# A minibinder against a Photobacterium response regulator

The target is a putative two-component response regulatory protein from Photobacterium, possibly a single domain of it.

Target sequence: MPLIPIIICSDSQEEQRKIAQRVAIDFSVVIEVKFNQLAGILTQYPDTTIVTSWLQPCAELKEIIKLTSLNSTPLIVFIRKFNINTFNVLPDPEGYLLLPSTVDCEFETWIGRAKQVRDNQIKLTQEIADLEQKIMDKKWIDKAKGLLQKHHGLNENQAHEALRKAAMDNGLPMVKIARNLISALQKIEQ

Starting minibinder, 63 residues: MTKEELVEEVAIYYNQGPEQFDEFAAFLEEHAEEFKEDDEVLAFLKKMGLLNDKGKLRFEALQ

Structure prediction before any mutation:
Amino acid sequence: MPLIPIIICSDSQEEQRKIAQRVAIDFSVVIEVKFNQLAGILTQYPDTTIVTSWLQPCAELKEIIKLTSLNSTPLIVFIRKFNINTFNVLPDPEGYLLLPSTVDCEFETWIGRAKQVRDNQIKLTQEIADLEQKIMDKKWIDKAKGLLQKHHGLNENQAHEALRKAAMDNGLPMVKIARNLISALQKIEQ
Amino acid sequence: MTKEELVEEVAIYYNQGPEQFDEFAAFLEEHAEEFKEDDEVLAFLKKMGLLNDKGKLRFEALQ
Repeated sequence: MPLIPIIICSDSQEEQRKIAQRVAIDFSVVIEVKFNQLAGILTQYPDTTIVTSWLQPCAELKEIIKLTSLNSTPLIVFIRKFNINTFNVLPDPEGYLLLPSTVDCEFETWIGRAKQVRDNQIKLTQEIADLEQKIMDKKWIDKAKGLLQKHHGLNENQAHEALRKAAMDNGLPMVKIARNLISALQKIEQ
Repeated sequence: MTKEELVEEVAIYYNQGPEQFDEFAAFLEEHAEEFKEDDEVLAFLKKMGLLNDKGKLRFEALQ
């Protein structure tokens, strides 16, 4: 079975080599890449973790953060000139690790943490999206119920059941029936 | 400790998991008072989610 690599990318060849040597203590496959090779490497090794080291925030580092977020890739960002401004200019570290290069660390521990942080971000993002959809669906359904009550003399329970039955009869989600009803009734009122 | 050292330590603790939460809280209680008049440090701590709406450490509300 192929081993999953750890990818090292830095603005400094010397720093890149130093990090690669330390990571190799615990990981058998370590690949050093230049910034312009990173997108291709992520395609070839979708389960990899990326470890970066930059002197300070810059456009290339922001692109790496964006790329790894889009691909759900665990990411560690080491900054050698670390200060408060580091947090002000980089994306909020909700899905990746943002660390000073001075941290005394075992890379196995930090790589494991990067995987956990990315997984938690993905789960939370999905939960938020699901809740937002439920809120929007409820708004449409409530509006359709209101129109049924106004125009057809139904009470709340009757309006709800009419939408539910129409959804079952048509094999459509209740929110779709609600939106169609709203559109049709708004045309009549115009 | 210096402002720079505080920021680095906070970043390190922030990236450690919930197992380190008590140690992180103790660190903040020990050192954040030194910087209570530093608007830049306070803004940083607020950005990290470590201050409540009144500008006090959130960990005080848990005790």

All structures and effects on binding described here are computed, not measured.

The site on the target combines exposed hydrophobic residues (Phe82, Ile84 and Phe87), a strand running from Leu97 to Pro100, and a helix bearing Trp110 and Arg113. In the starting design, binder helix 1 contacts all these regions, while helix 3 lies against Ile84 and Phe87 and reaches the loop residue Asp92. Throughout, residues numbered 82 or higher are the target's, and those up to 63 are the binder's. Each candidate is made from the best design so far, the incumbent, and compared with it.

## Helix 1 and the target strand

The first candidate carries N15L. Binder Asn15, in helix 1, rests against Leu97, Leu99 and Trp110. It hydrogen-bonds to the backbone of Leu98, and its own backbone bonds to Arg113. The N15L variant shows greatly reduced predicted binding. No reliable bound structure emerges, so there are no new contacts to interpret. Leucine is close to asparagine in size but lacks its amide, which suggests that the polar group matters.

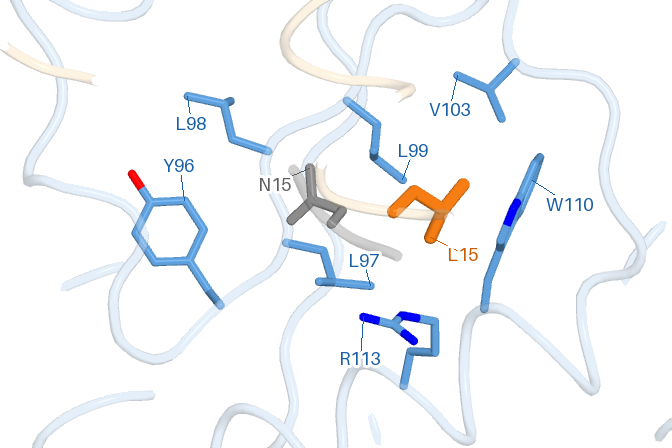
N15L, with the old side chain gray, the new one orange and target residues, including Leu97, Leu98 and Trp110, blue. Each close-up shows one of several predicted models, with close polar atoms joined by dashes; the text counts only contacts that most of the models share.

The swap N15I replaces the same strand-bound asparagine with a β-branched residue. Predicted binding under N15I is severely impaired, and again the binder cannot be placed with confidence. Like leucine, isoleucine has no side-chain partner to offer the Leu98 backbone, a likely cause of the loss.

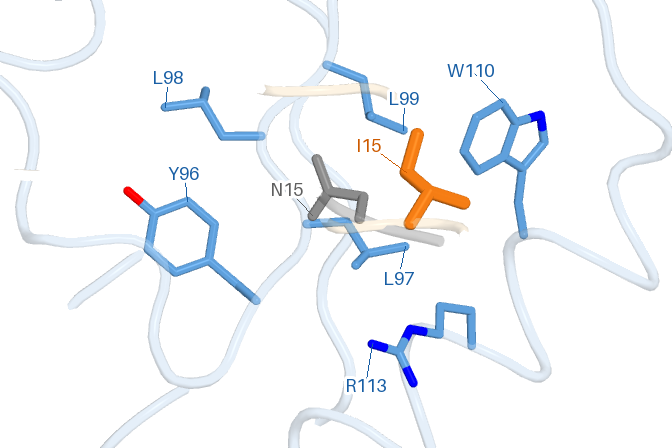
N15I beside target Leu97, Leu98, Leu99 and Trp110.

Near the start of helix 1, E4V replaces a glutamate that has no lasting contact with the target. When E4V is introduced, the modelled complex is about as tight as before. Val4 only grazes Phe82, probably burying too little surface to matter. The starting design remains the incumbent.

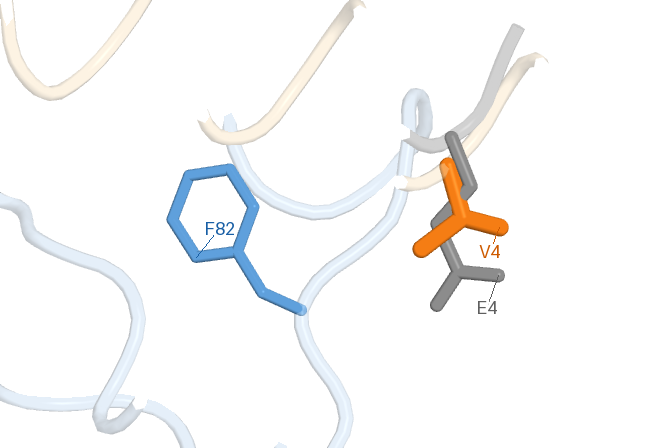
E4V shown with target Phe82.

## The C-terminal loop and helix 3

The swap R58T changes a binder loop arginine that does not steadily engage the target. Under R58T, the interface is predicted to become stronger, and this candidate becomes the incumbent. Thr58 has no steady partner either. The swap removes a positive charge and shortens the side chain, but the contacts do not explain the gain.

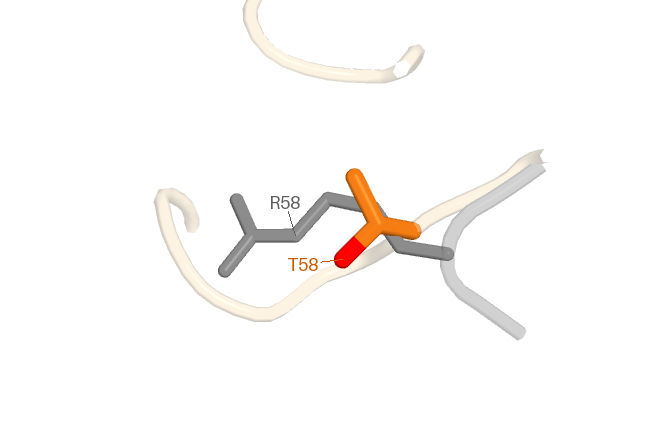
R58T, with no target residue near enough to be drawn.

In helix 3, M48L replaces a methionine that lies against Phe87. In this mutant, predicted binding is enhanced, and the swap is carried forward. Leu48 still meets Phe87, while binder Lys3 loses its contact with Ile84. Leucine has fewer rotatable bonds than methionine, so it may cover the ring while giving up less freedom.

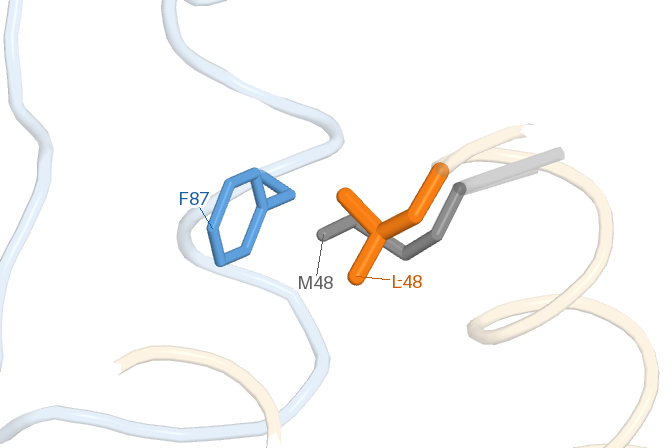
M48L shown with target Phe87.

The next candidate pairs V7H with K47H. In the incumbent, Val7 of helix 1 touches Phe82 and Ile84, and Lys47 of helix 3 forms a salt bridge with Asp92. The double variant shows essentially unchanged predicted binding and is not kept. His7 hydrogen-bonds to Asn83 and the Ile84 backbone and still leans on Ile84, whereas His47 merely brushes Glu94. Elsewhere, Val10 reaches Ile84, Glu40 bonds to Asn83, and Leu48 leaves Phe87. The new contacts plausibly offset the lost salt bridge and packing on the rings.

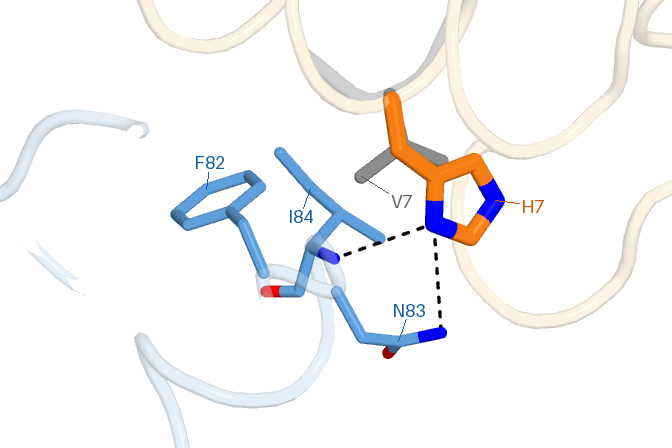
V7H beside target Phe82, Asn83 and Ile84.

The swap Q63N shortens the binder's terminal glutamine, which has no persistent target contact in this incumbent. Predicted binding under Q63N is preserved, and the incumbent stands. Asn63 also lacks a steady contact, so a neutral result is unsurprising for so conservative a change.

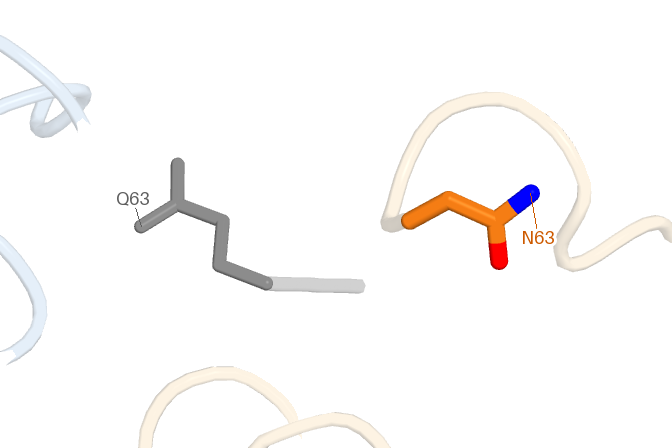
Q63N, with the old binder laid onto the new pose and no target residue close enough to draw.

Another candidate combines F44L and A61G. Phe44 of helix 3 sits against Ile84 and Phe87, while Ala61 in the loop has no regular target partner. When both swaps are introduced, the modelled complex is tighter, and this becomes the incumbent. Leu44 retains Ile84 and Phe87, and Gly61 makes no steady contact. Around them, Val7 gains Phe87, Lys47 hydrogen-bonds to the Phe87 backbone, and Leu48 reaches Pro93. A smaller residue at 44 may let the helices settle around Phe87, but glycine may also relax the loop, so neither swap can take the credit alone.

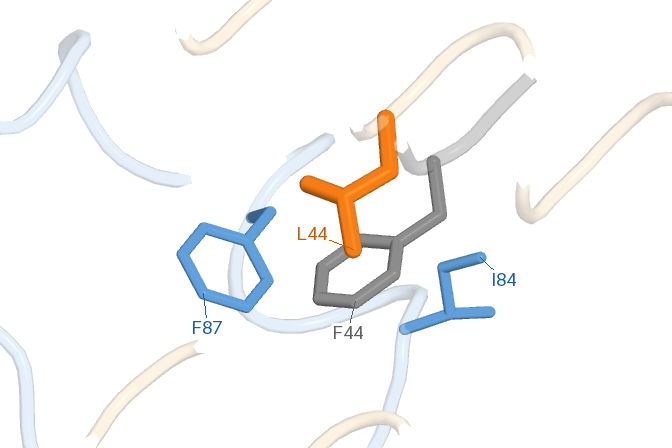
F44L beside target Ile84 and Phe87.

Next come L6F and L44F together. Leu6 of helix 1 has no sustained target contact, and Leu44 touches Ile84 and Phe87. Under this pair, the interface is expected to become weaker, so the incumbent stays. Phe6 finds no steady partner, and Phe44 meets the same residues as the leucine. Glu40 gains Ile84, but Val7 loses Phe87, Glu8 loses Phe82, and Leu48 loses Pro93. This fits the idea that a ring at 44 holds its neighbours off the target, although Phe6 could also disturb the binder.

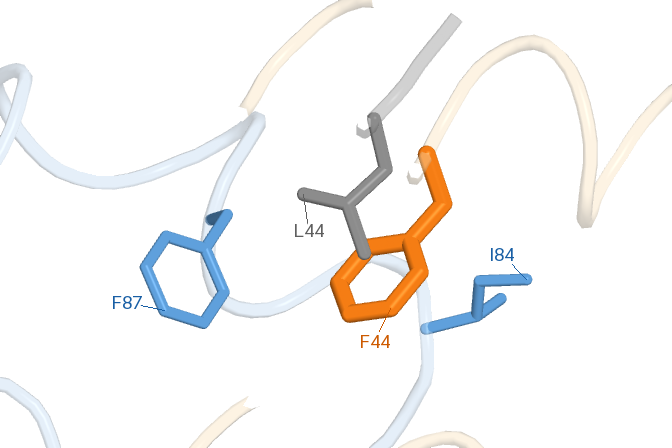
L44F beside target Ile84 and Phe87.

The following candidate carries L42M and Q63N. Leu42 of helix 3 makes no lasting target contact, but in the present incumbent Gln63 hydrogen-bonds to the Glu94 backbone and touches Val117. In this double mutant, predicted binding is preserved, and neither swap is adopted. Met42 remains unengaged. Asn63 keeps the Glu94 bond and exchanges the Val117 contact for a bond from its own backbone to Arg113, apparently an even trade.

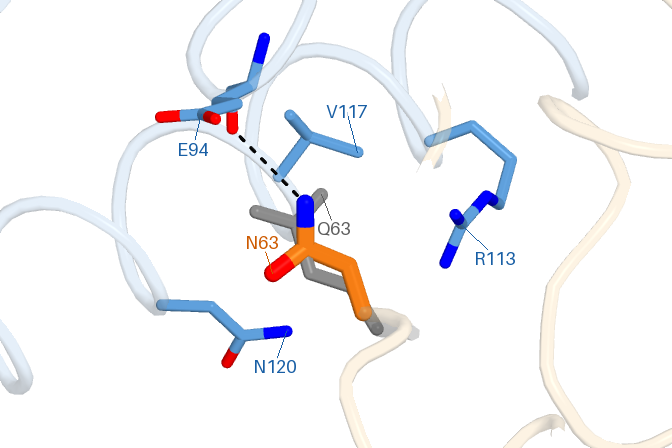
Q63N among target Glu94, Arg113, Val117 and Asn120.

The swap L48K puts a charged residue where Leu48 covers Phe87 and Pro93. The L48K variant shows sharply reduced predicted binding and is dropped. Lys48 still lies on Phe87 but no longer on Pro93. Besides losing that contact, it probably pays a price for bringing a charge toward a nonpolar patch. Methionine and leucine, both uncharged, fare better here.

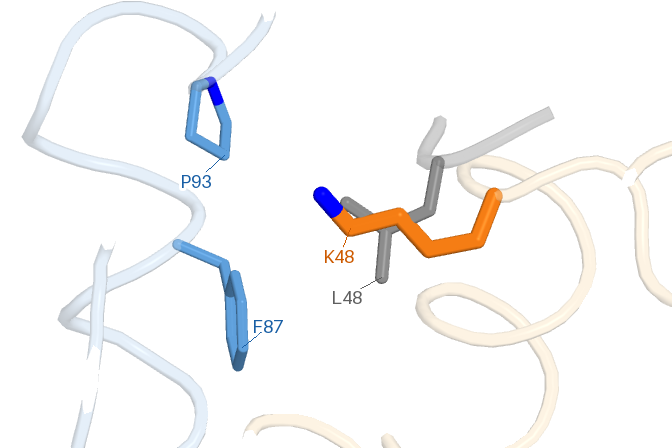
L48K shown with target Phe87 and Pro93.

Earlier in helix 3, D39P replaces an aspartate with no steady hold on the target. When D39P is introduced, the computed complex is scarcely different in strength, and the incumbent is retained. Pro39 adds no stable contact. Proline often disrupts helices but is tolerated in their first turn, which may be the case here.

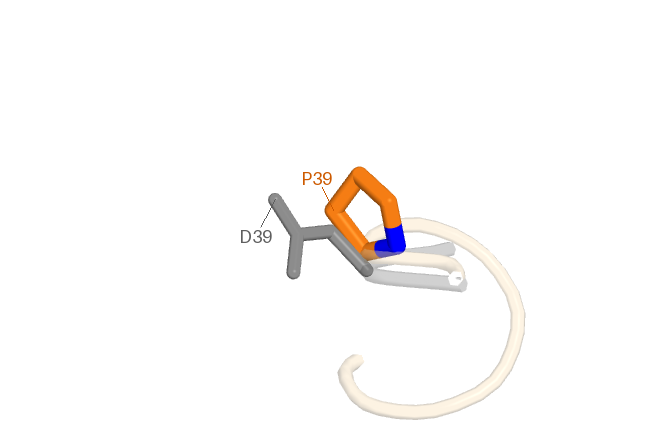
D39P, with no target residue within drawing range.

## Helix 1 and the binder's C-terminus

The swap N15Q lengthens Asn15 by one methylene, at the spot where it bonds to the Leu98 backbone among Leu97, Leu99 and Trp110. Predicted binding under N15Q is impaired, so asparagine stays. Gln15 preserves the hydrogen bonds to Leu98 and Arg113 and lies along Leu97, Leu98 and Leu99. However, it loses Trp110, and Leu48 loses Pro93. Keeping the amide may explain why the loss is milder than with leucine or isoleucine, while the extra length seems to spoil the fit.

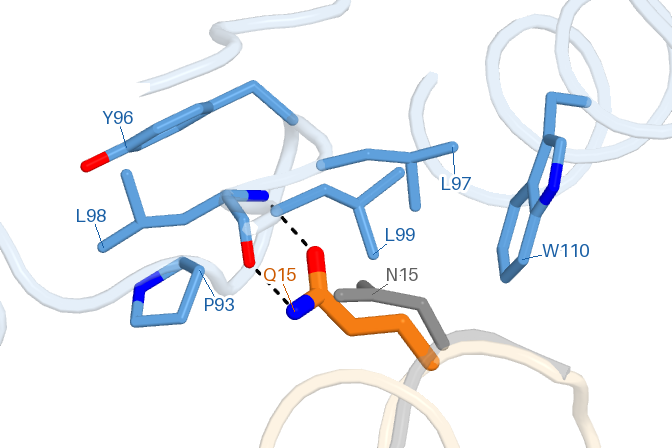
N15Q among target Pro93, Leu97, Leu98, Leu99 and Trp110.

Now Q63N is made alone, on an incumbent whose Gln63 contacts Glu94 and Val117. Under Q63N, the interface is predicted to become neither stronger nor weaker, and the swap is not kept. This time Asn63 only skims Glu94, Arg113, Val117 and Asn120. Losing the hydrogen bond at no evident cost suggests a mobile terminus that contributes little.

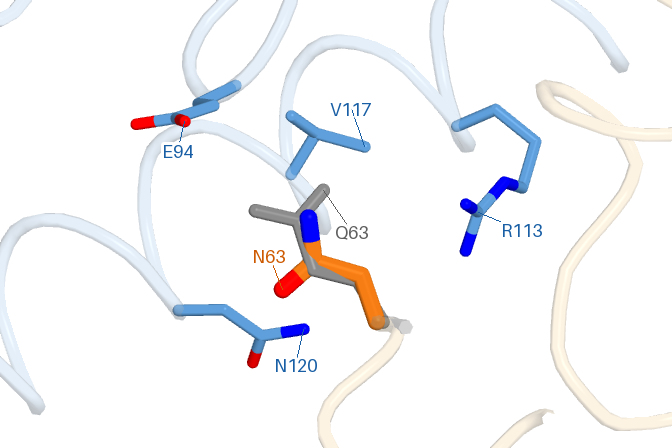
Q63N shown with target Glu94, Arg113, Val117 and Asn120.

The swap N15R places a long, charged side chain where Asn15 meets the target strand and Trp110. In this mutant, predicted binding is greatly diminished, and the incumbent holds. Arg15 keeps the Leu97 contact and the backbone bond to Arg113, and it reaches Val117 and hydrogen-bonds to the Pro93 backbone. It gives up Leu98, Leu99 and Trp110. Arginine appears too long for the asparagine's niche, and its new contacts do not seem to compensate.

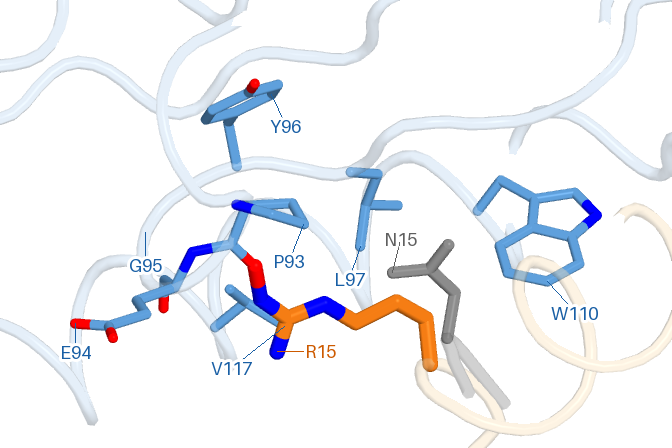
N15R among target Pro93, Leu97, Trp110 and Val117.

Also in helix 1, A11I is combined with Y14W. Ala11 nestles against Phe82 and Phe87, and Tyr14 has only a glancing contact with Pro93. The double variant shows much reduced predicted binding and is set aside. Ile11 still touches both rings, while Trp14 has no steady target contact. Lys47 gains packing against Phe87, but Val7 loses Phe82 and Phe87, and Glu8 loses Phe82. Extra bulk at 11 may wedge the helix away, though the tryptophan's share cannot be separated.

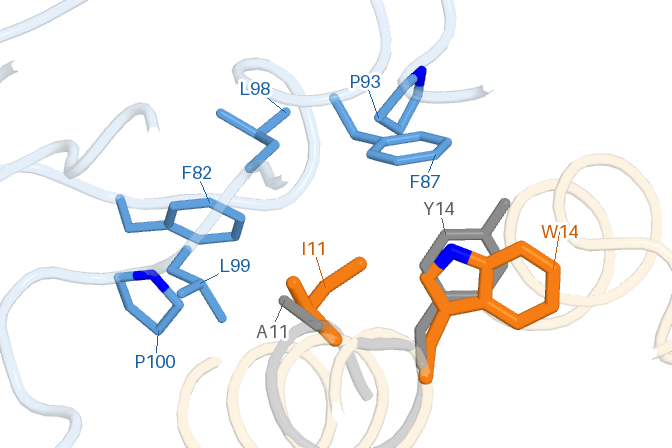
A11I and Y14W with target residues including Phe82, Phe87 and Pro93.

The swap Q63H replaces the glutamine that bonds to the Glu94 backbone and rests on Val117. Predicted binding under Q63H is about the same, leaving the incumbent in place. His63 lies against Asn120 instead, again suggesting that the terminal contacts are interchangeable.

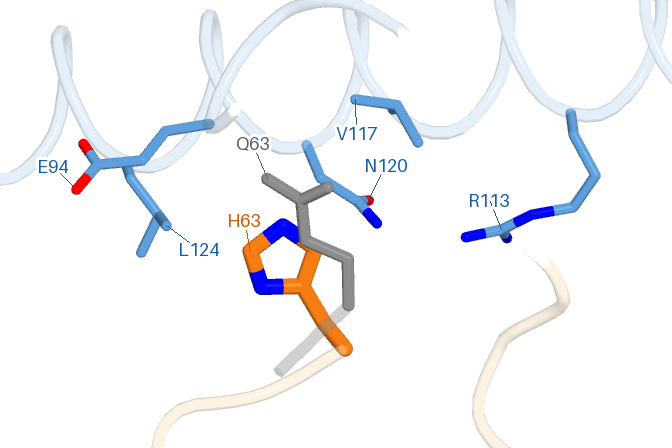
Q63H among target Glu94, Arg113, Val117, Asn120 and Leu124.

## The interface as a whole

The best design carries F44L, M48L, R58T and A61G. Its interface is modelled with confidence, and its predicted binding is far better than that of the starting design.

Final sequence: MTKEELVEEVAIYYNQGPEQFDEFAAFLEEHAEEFKEDDEVLALLKKLGLLNDKGKLTFEGLQ

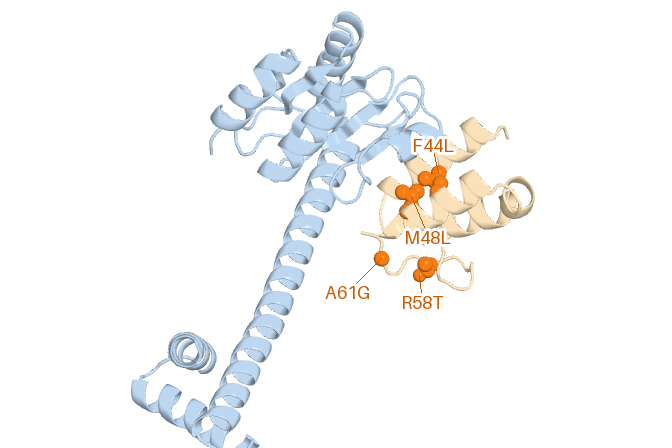
The whole final complex, with the target pale blue, the binder pale orange and side chains that differ from the start as orange spheres.

On helix 1, the predictions favor asparagine at 15, a short amide that bonds to the Leu98 backbone while staying against Trp110. The best design also retains Val7 and the small Ala11 against Phe82 and Phe87. Glu8 bonds to Thr102, Ile12 contacts Pro100, Val103 and Trp110, and Gln16 touches Trp110, although no swap tests these three positions.

On helix 3, the predictions favor aliphatic side chains around Phe87: leucine at 48 and, on the evidence of paired swaps only, leucine at 44. Lys47 supplies a salt bridge to Asp92. In the loop, Thr58 is favored for reasons the contacts do not reveal, and Gly61 is never tested alone. The swaps tried at 4, 39, 42 and 63 make little difference. The predictions argue against hydrophobic or longer residues at 15, against lysine at 48 and, more tentatively, against added bulk at 11 and 44.